# Shaping an antibody Fv against a Roseibium antitoxin

Our target is the Xre family antitoxin component of a Roseibium toxin-antitoxin system, or possibly one domain of it.

Target sequence: MNFSDLEELWDTLTEARTRTRPEREQQILDKVEKFDSIHLLEDLLEQHFQTTSIKDISETDFDAATTLAWILIRRLRKSESGSVH

Starting Fv, numbered sequentially along its heavy (H:) and light (L:) chains: VH: DVQLQESGPSLVKPSQTLSLTCSVTGDSVERNALSWIRKFPGNRLEYMGYVGSSGRATYNPSLKSRISITRDTSKNQYYLDLNSVTTEDTATYYCANANLQYWGQGTLVTVSA VL: DIVLTQSPATLSVTPGNSVSLSCRASQSVTYFLHWYQQKSHESPRLLIKYASTLLSGIPSRFRGRGRGTRFRLSINSVETEDFGMYFCQQRFSSPVTFGGGTKLEIK

Predicted structure:
Amino acid sequence: MNFSDLEELWDTLTEARTRTRPEREQQILDKVEKFDSIHLLEDLLEQHFQTTSIKDISETDFDAATTLAWILIRRLRKSESGSVH
Amino acid sequence: DVQLQESGPSLVKPSQTLSLTCSVTGDSVERNALSWIRKFPGNRLEYMGYVGSSGRATYNPSLKSRISITRDTSKNQYYLDLNSVTTEDTATYYCANANLQYWGQGTLVTVSA
Amino acid sequence: DIVLTQSPATLSVTPGNSVSLSCRASQSVTYFLHWYQQKSHESPRLLIKYASTLLSGIPSRFRGRGRGTRFRLSINSVETEDFGMYFCQQRFSSPVTFGGGTKLEIK
Repeated sequence: MNFSDLEELWDTLTEARTRTRPEREQQILDKVEKFDSIHLLEDLLEQHFQTTSIKDISETDFDAATTLAWILIRRLRKSESGSVH
Repeated sequence: DVQLQESGPSLVKPSQTLSLTCSVTGDSVERNALSWIRKFPGNRLEYMGYVGSSGRATYNPSLKSRISITRDTSKNQYYLDLNSVTTEDTATYYCANANLQYWGQGTLVTVSA
Repeated sequence: DIVLTQSPATLSVTPGNSVSLSCRASQSVTYFLHWYQQKSHESPRLLIKYASTLLSGIPSRFRGRGRGTRFRLSINSVETEDFGMYFCQQRFSSPVTFGGGTKLEIK
């Protein structure tokens, strides 16, 4: 991930932190559903936090979980615009 | 809370399969992911892979053709099989929970003719 | 794979002095960098998660800092029980990787 990608990620996370936790959860779910990729989010959360549901993430892990989720969303966006697989 | 304990043979011959068990006590095993990590002589740590609460396993690509991680929820046990071992697989093997906070005590496995 | 490079390989210190251990990632791990201590004949012990979050029960003399590719673990006023190996670990990108470790030993 280059410097420009990191800045965009931090801007996204900073904006997301202005919202309530339920709003942050729903925004992530909506974005992942747009790419028909809920199973990828579930796998990511299971690997890192032993749950498939963003709503069950502990308060101390929530920022980490949302960071990973937004990285996934950004990768999905780039894959959709750049290649067919 | 959660206690993990590795068990299995301490000596394995080259070309054989290394088989280890991780026994978990405390919280429900059915909902936990479990990882295997090994520490080589010289203090290098290698993450080997994990099996998730769904039963699906993910492996380090360096081991993909040789490794199998499975579980038995009725026994609260997780299993590591590493095929076709060589002396380079000599290491201390650990199991740990998903966030690598709780680790077993480790078991040294020596691969020697 | 993301390579984590720890320096120095060995750090000798007199108890009471302060030290700083470095971990450099070959590419950004954001703040997904964790620190472990491992004493002889023991399992790794998680000290710090997410670069700077101290786990419950870990003495406040331990502090983590960093983001991106450069991270430090500081120990203020080293105590005799602090000697051992220290590893950094990332799970920002698959596969999970560890640094080569820093041995903290008595001077």

Every structure and change in binding we discuss is a computed prediction rather than a measurement.

## Step 1: H:S54R

We begin in CDR-H2, where H:S54 hydrogen-bonds through its backbone and side chain to E46 (residues without a prefix are the target's). With H:S54R in place, the binder is predicted to outbind the starting design.

The arginine trades those bonds for a salt bridge with E42, and H:A33 gains a backbone hydrogen bond to Q50. A long, positive side chain probably suits this acidic stretch of helix. This becomes our running best.

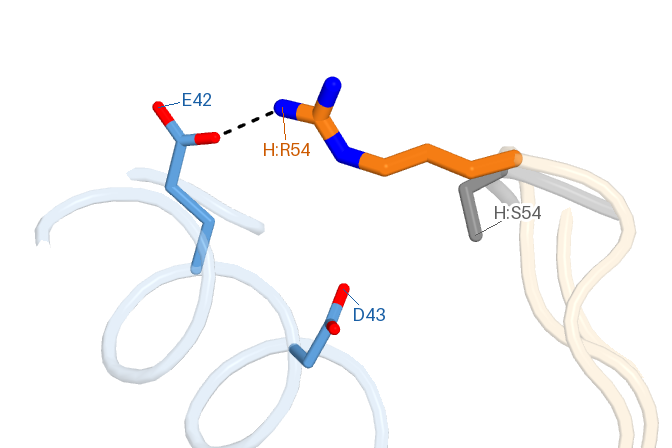
H:S54R near E42 and D43, with the old binder laid onto the new pose; in close-ups, the old side chain is gray, the new one orange and the target's residues blue. Dashes in these pictures mark polar contacts in a single prediction; the text follows the consensus of the predictions, so the two can differ.

## Step 2: L:F32E

Over in CDR-L1, L:F32 rests against A64, T67 and L68. For L:F32E, the predicted call is far worse.

No reliable pose emerges, so we have no new contacts to read. Burying a charge against this largely nonpolar patch would plausibly be costly. We keep the phenylalanine.

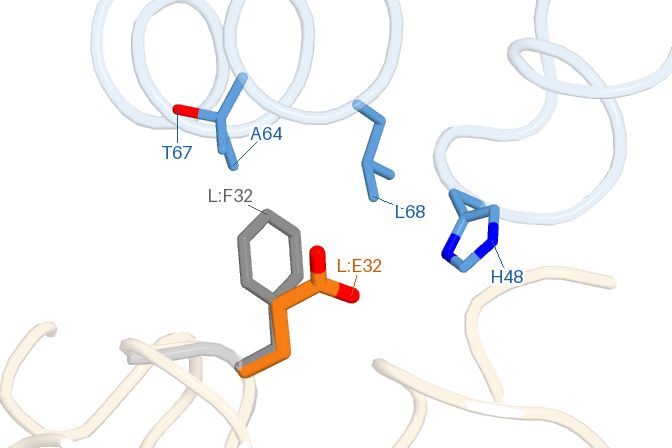
L:F32E laid onto the earlier design's pose, with H48, A64, T67 and L68.

## Step 3: L:Y31E

Next door, L:Y31 packs against A64 and hydrogen-bonds to D63, T67 and the backbone of D63 and A64. Judged against the running best, L:Y31E confers diminished predicted binding.

The glutamate finds no lasting contact, and L:R67 loses touch with W10. Glutamate probably cannot match the ring's reach and packing, and D63 may repel it. The tyrosine stays.

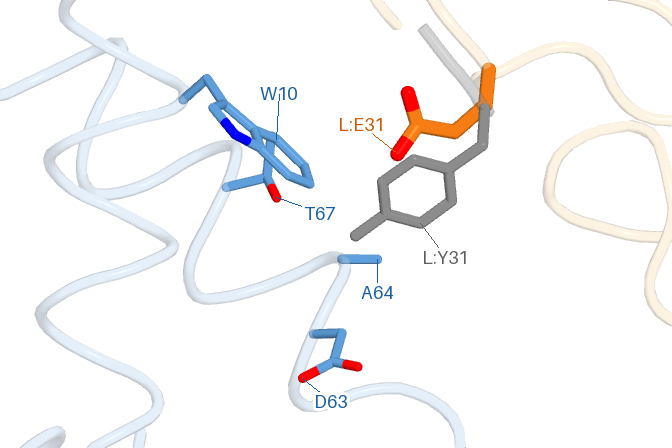
L:Y31E with W10, D63, A64 and T67.

## Step 4: L:S94T

Now take L:S94, in CDR-L3, which has no consistent contact with the target. The L:S94T variant's computed affinity is about the same as that of the running best.

Threonine makes no consistent contact either, so its extra methyl group presumably has nothing to engage. We stay with serine.

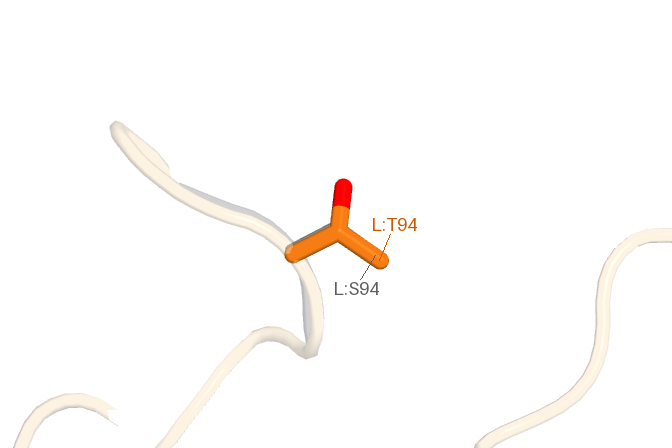
L:S94T, with no target residue close enough to be drawn.

## Step 5: L:F32R

Let's return to L:F32, on A64, T67 and L68, and try the opposite charge. The L:F32R variant's predicted engagement with the target fades sharply.

Again, the binder has no trustworthy pose. Since both charges fare badly, the patch seems to disfavor charge of either sign. We set this mutation aside.

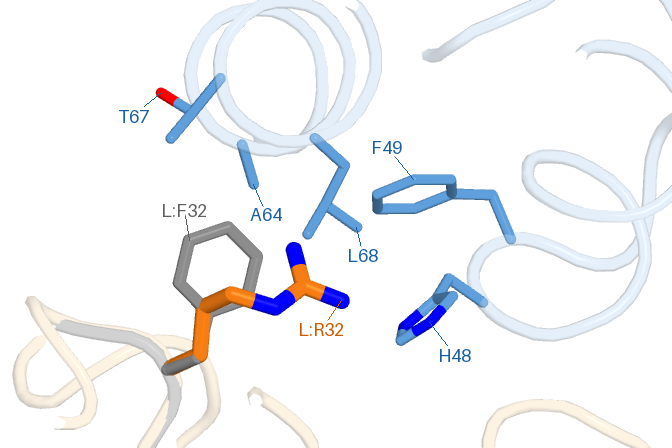
L:F32R laid onto the earlier design's pose, with H48, F49, A64, T67 and L68.

## Step 6: H:A98N

In CDR-H3, H:A98 leans on Q47 and hydrogen-bonds through its backbone to Q50. For H:A98N, the model expects binding to hold roughly level.

Asparagine keeps the backbone bond, packs against Q50 instead of Q47 and adds a hydrogen bond to the backbone of E46. That bond may only repay the cost of taking an amide out of water. Alanine remains.

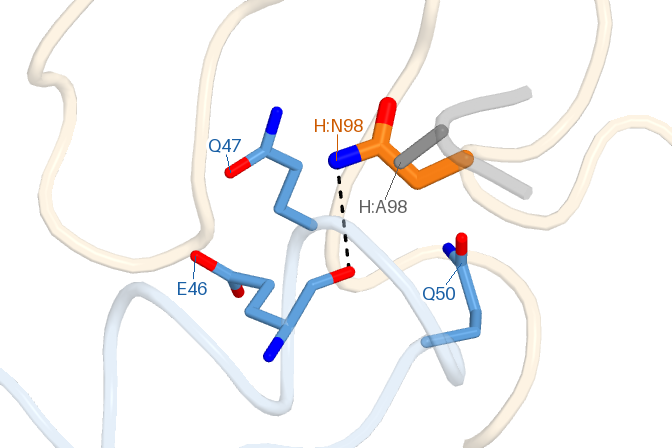
H:A98N with E46, Q47 and Q50.

## Step 7: L:K49P

Here is a framework residue, L:K49, which forms a salt bridge with D61. With L:K49P in place, the binder is predicted to underperform the running best.

Proline packs against T60, the salt bridge is gone, and the pose shifts. H:N99 and H:Q101 gain hydrogen bonds to S58 and T60, while H:A33 loses its hold on E46 and Q50. The lost charge pair may be responsible, though proline could also distort the framework. We keep lysine.

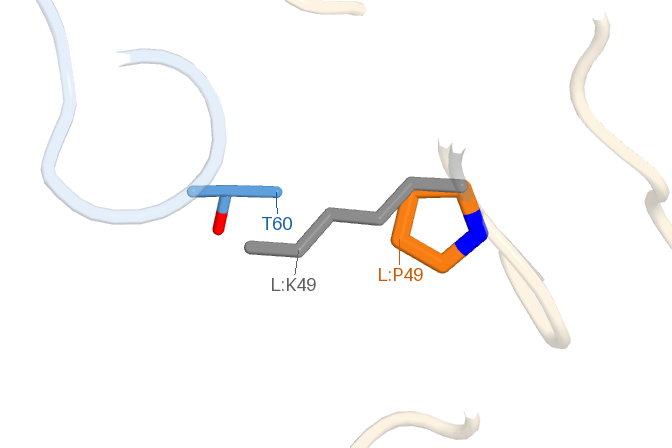
L:K49P beside T60, with the old binder laid onto the new pose.

## Step 8: L:F32Y

What if we add just a hydroxyl to L:F32, where it meets A64, T67 and L68? The computed verdict on L:F32Y is far worse.

The model cannot place this variant with confidence. The ring is still there, so the hydroxyl probably lacks either room or a hydrogen-bonding partner. We retain phenylalanine.

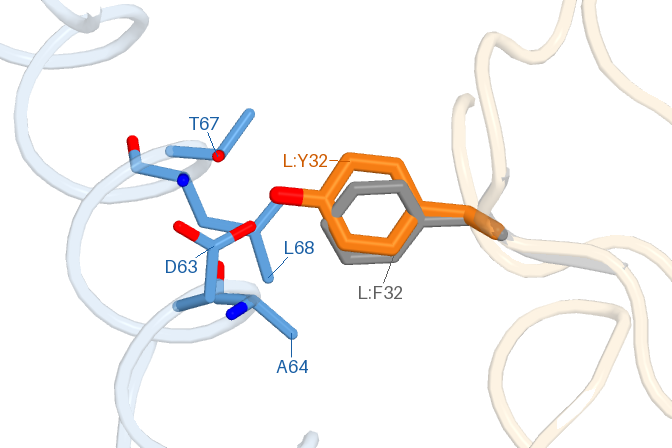
L:F32Y laid onto the earlier design's pose, with D63, A64, T67 and L68.

## Step 9: H:Y50H

Back in CDR-H2, H:Y50 lies against Q47. Compared with the running best, H:Y50H gives weaker predicted binding.

Histidine still packs against Q47, so the contacts don't explain the drop. Perhaps a smaller, more polar ring fills the space less well. The mutation is dropped.

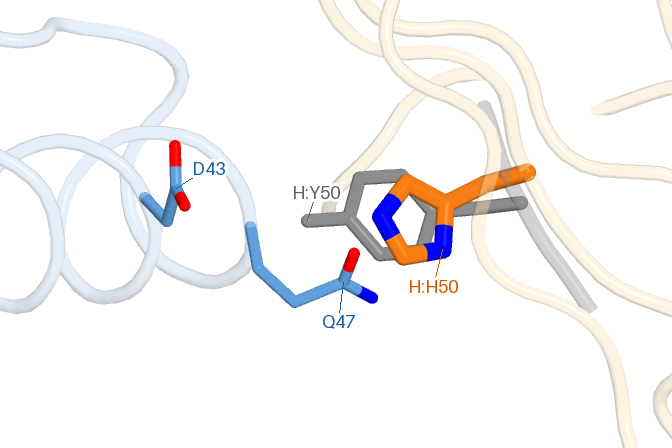
H:Y50H with D43 and Q47.

## Step 10: L:Y50F

The light chain has its own tyrosine at this number, L:Y50 in CDR-L2, resting on F49 and A64. The L:Y50F variant's modelled affinity is about equal to that of the running best.

Phenylalanine touches the same residues, which suggests that the ring does the work and the hydroxyl adds little. The running best is unchanged.

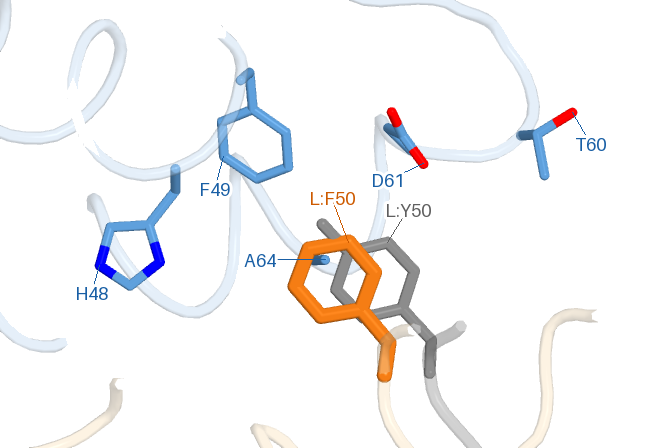
L:Y50F with H48, F49, T60, D61 and A64.

## Step 11: H:Y50F

Now we remove the hydroxyl from H:Y50, the ring against Q47. The H:Y50F variant's predicted engagement remains roughly steady.

Phenylalanine packs against both E46 and Q47. Set this beside histidine, and a six-membered, nonpolar ring looks more important than the hydroxyl. With no gain, we keep tyrosine.

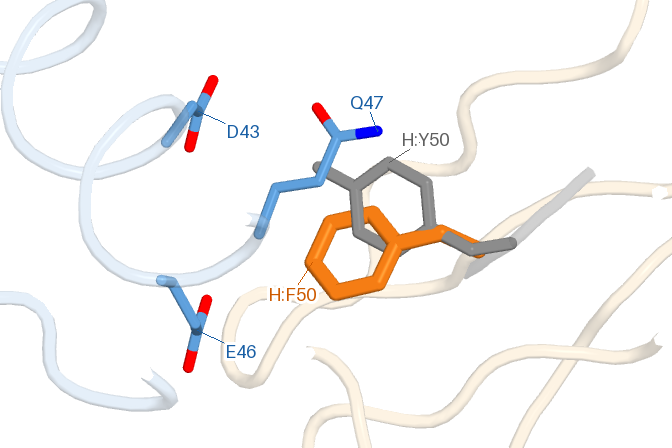
H:Y50F with D43, E46 and Q47.

## Step 12: L:F32L

Suppose L:F32, on A64, T67 and L68, becomes aliphatic. For L:F32L, the model expects binding to stay about where it is.

Leucine keeps A64 and L68 but lets go of T67, and some hydrogen bonds elsewhere rearrange. So this patch apparently accepts a suitably sized hydrophobic side chain, aromatic or not. We carry on with phenylalanine.

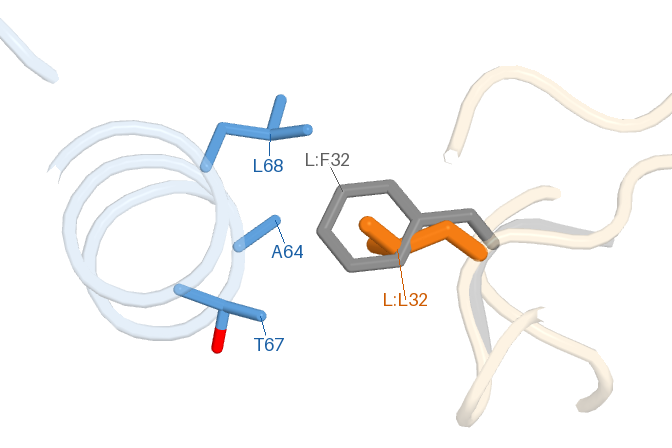
L:F32L with A64, T67 and L68.

## Step 13: H:S53D

H:S53, in CDR-H2, hydrogen-bonds to E46 through both backbone and side chain. With H:S53D in place, the binder is expected to fall short of the running best.

The pose becomes uncertain, but we can suggest a reason: aspartate replaces a hydrogen-bond donor with a negative charge that E46 would repel. Serine stays.

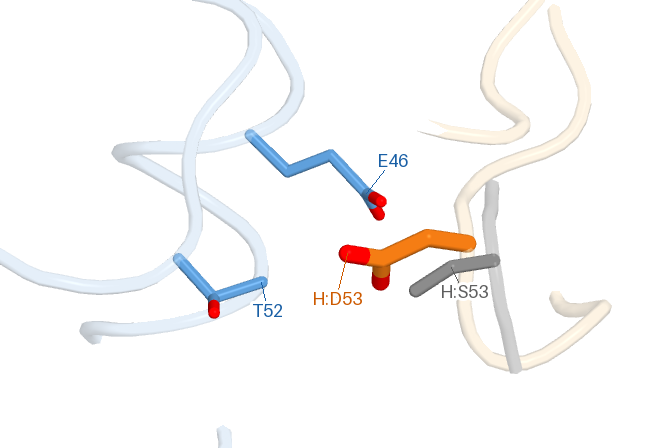
H:S53D laid onto the earlier design's pose, with E46 and T52.

## Step 14: L:T30I

In CDR-L1, L:T30 sits against W10. For L:T30I, the predicted call is better.

Isoleucine only grazes L6, L9 and I71, while L:R91 gains a backbone hydrogen bond to H48. A hydrophobic side chain may suit those nonpolar neighbors, although such light contacts explain the gain only weakly. We carry L:T30I forward alongside H:S54R.

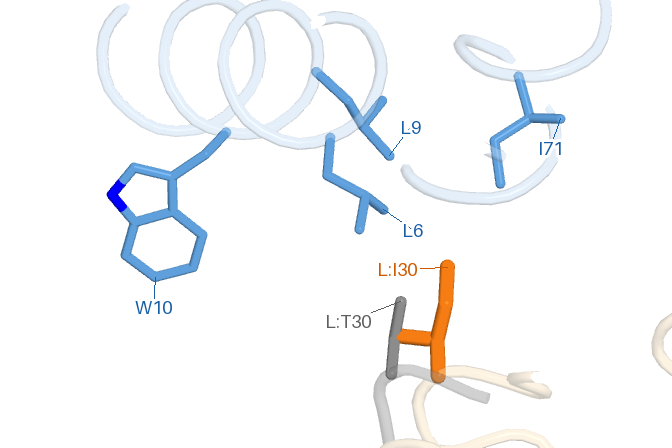
L:T30I with L6, L9, W10 and I71.

## Step 15: L:F32N

On this new background, L:F32 still covers A64, T67 and L68. Judged against the running best, L:F32N confers greatly diminished predicted binding.

Asparagine merely brushes L68. L:Y31 also loses a hydrogen bond to D63, and H:N97 its packing against Q50. A short, polar side chain probably leaves the patch poorly covered, which fits the other mutations here. We discard it.

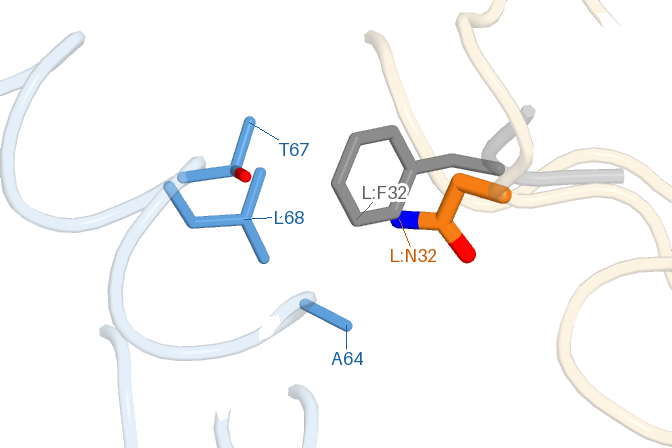
L:F32N with A64, T67 and L68.

## Step 16: H:N99P

In CDR-H3, H:N99 makes only glancing contact with Q47, H48 and Q50. The H:N99P variant's computed affinity is higher than that of the running best.

Proline packs against F49 and Q50. H:V29 gains a backbone hydrogen bond to Q50 and contact with T51, and H:R54 reaches H39, though H:N97 loses contact with Q50. The ring probably supplies nonpolar surface and may stiffen the loop in a useful shape. We keep this mutation.

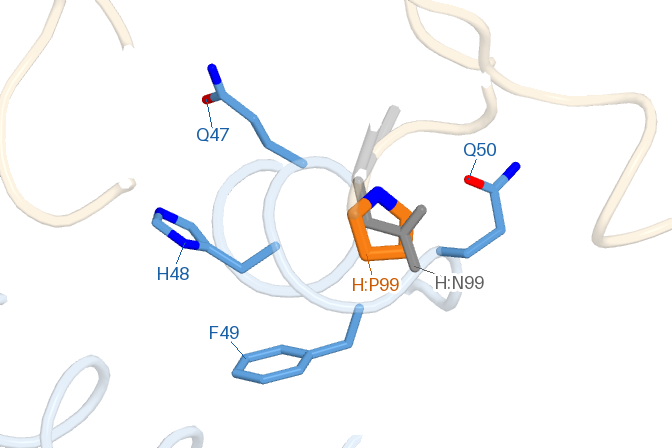
H:N99P with Q47, H48, F49 and Q50.

## What this target wants from a binder

Our best design combines H:S54R, L:T30I and H:N99P. It is predicted to bind far better than the starting Fv, with a confidently modelled interface.

Final sequence: VH: DVQLQESGPSLVKPSQTLSLTCSVTGDSVERNALSWIRKFPGNRLEYMGYVGSRGRATYNPSLKSRISITRDTSKNQYYLDLNSVTTEDTATYYCANAPLQYWGQGTLVTVSA VL: DIVLTQSPATLSVTPGNSVSLSCRASQSVIYFLHWYQQKSHESPRLLIKYASTLLSGIPSRFRGRGRGTRFRLSINSVETEDFGMYFCQQRFSSPVTFGGGTKLEIK

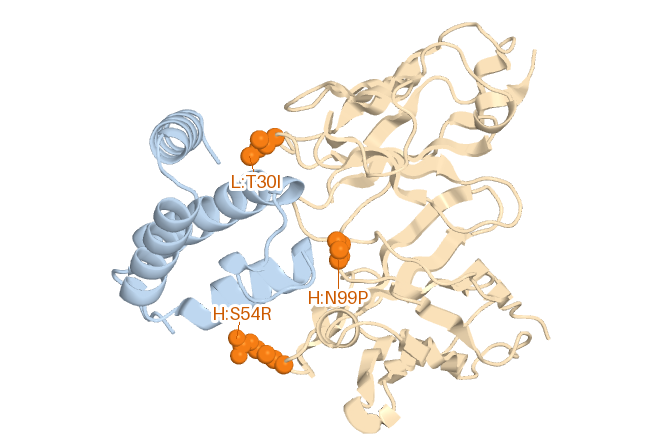
The whole final complex, with the target pale blue, the binder pale orange and the side chains that differ from the start as orange spheres.

So what do the predictions favor? On the light chain, they favor hydrophobic cover for A64, T67 and L68. Position L:32 is the most sensitive we tried, accepting phenylalanine or leucine but disfavoring charge, a small amide and even tyrosine. Around it, they favor tyrosine at L:31 for hydrogen bonds and packing, isoleucine at L:30, an aromatic ring at L:50 and lysine at L:49 to pair with D61. L:R91 and L:F92 also contact H48 and I71, but neither was varied.

On the heavy chain, the predictions favor complementing the acidic helix: arginine at H:54, which ends up bridging to E42 and D43, serine at H:53 to donate hydrogen bonds to E46, and tyrosine or phenylalanine at H:50 against Q47. The target's loop at Q50 is held by backbone hydrogen bonds from H:V29, H:A33 and H:A98, with proline at H:99 packing alongside.

Finally, the predictions argue against acidic side chains facing E46 or D63, histidine at H:50 and proline at L:49. Proline is favored at H:99, where it replaces a residue that was hardly engaged, so each side chain has to be judged by where it sits.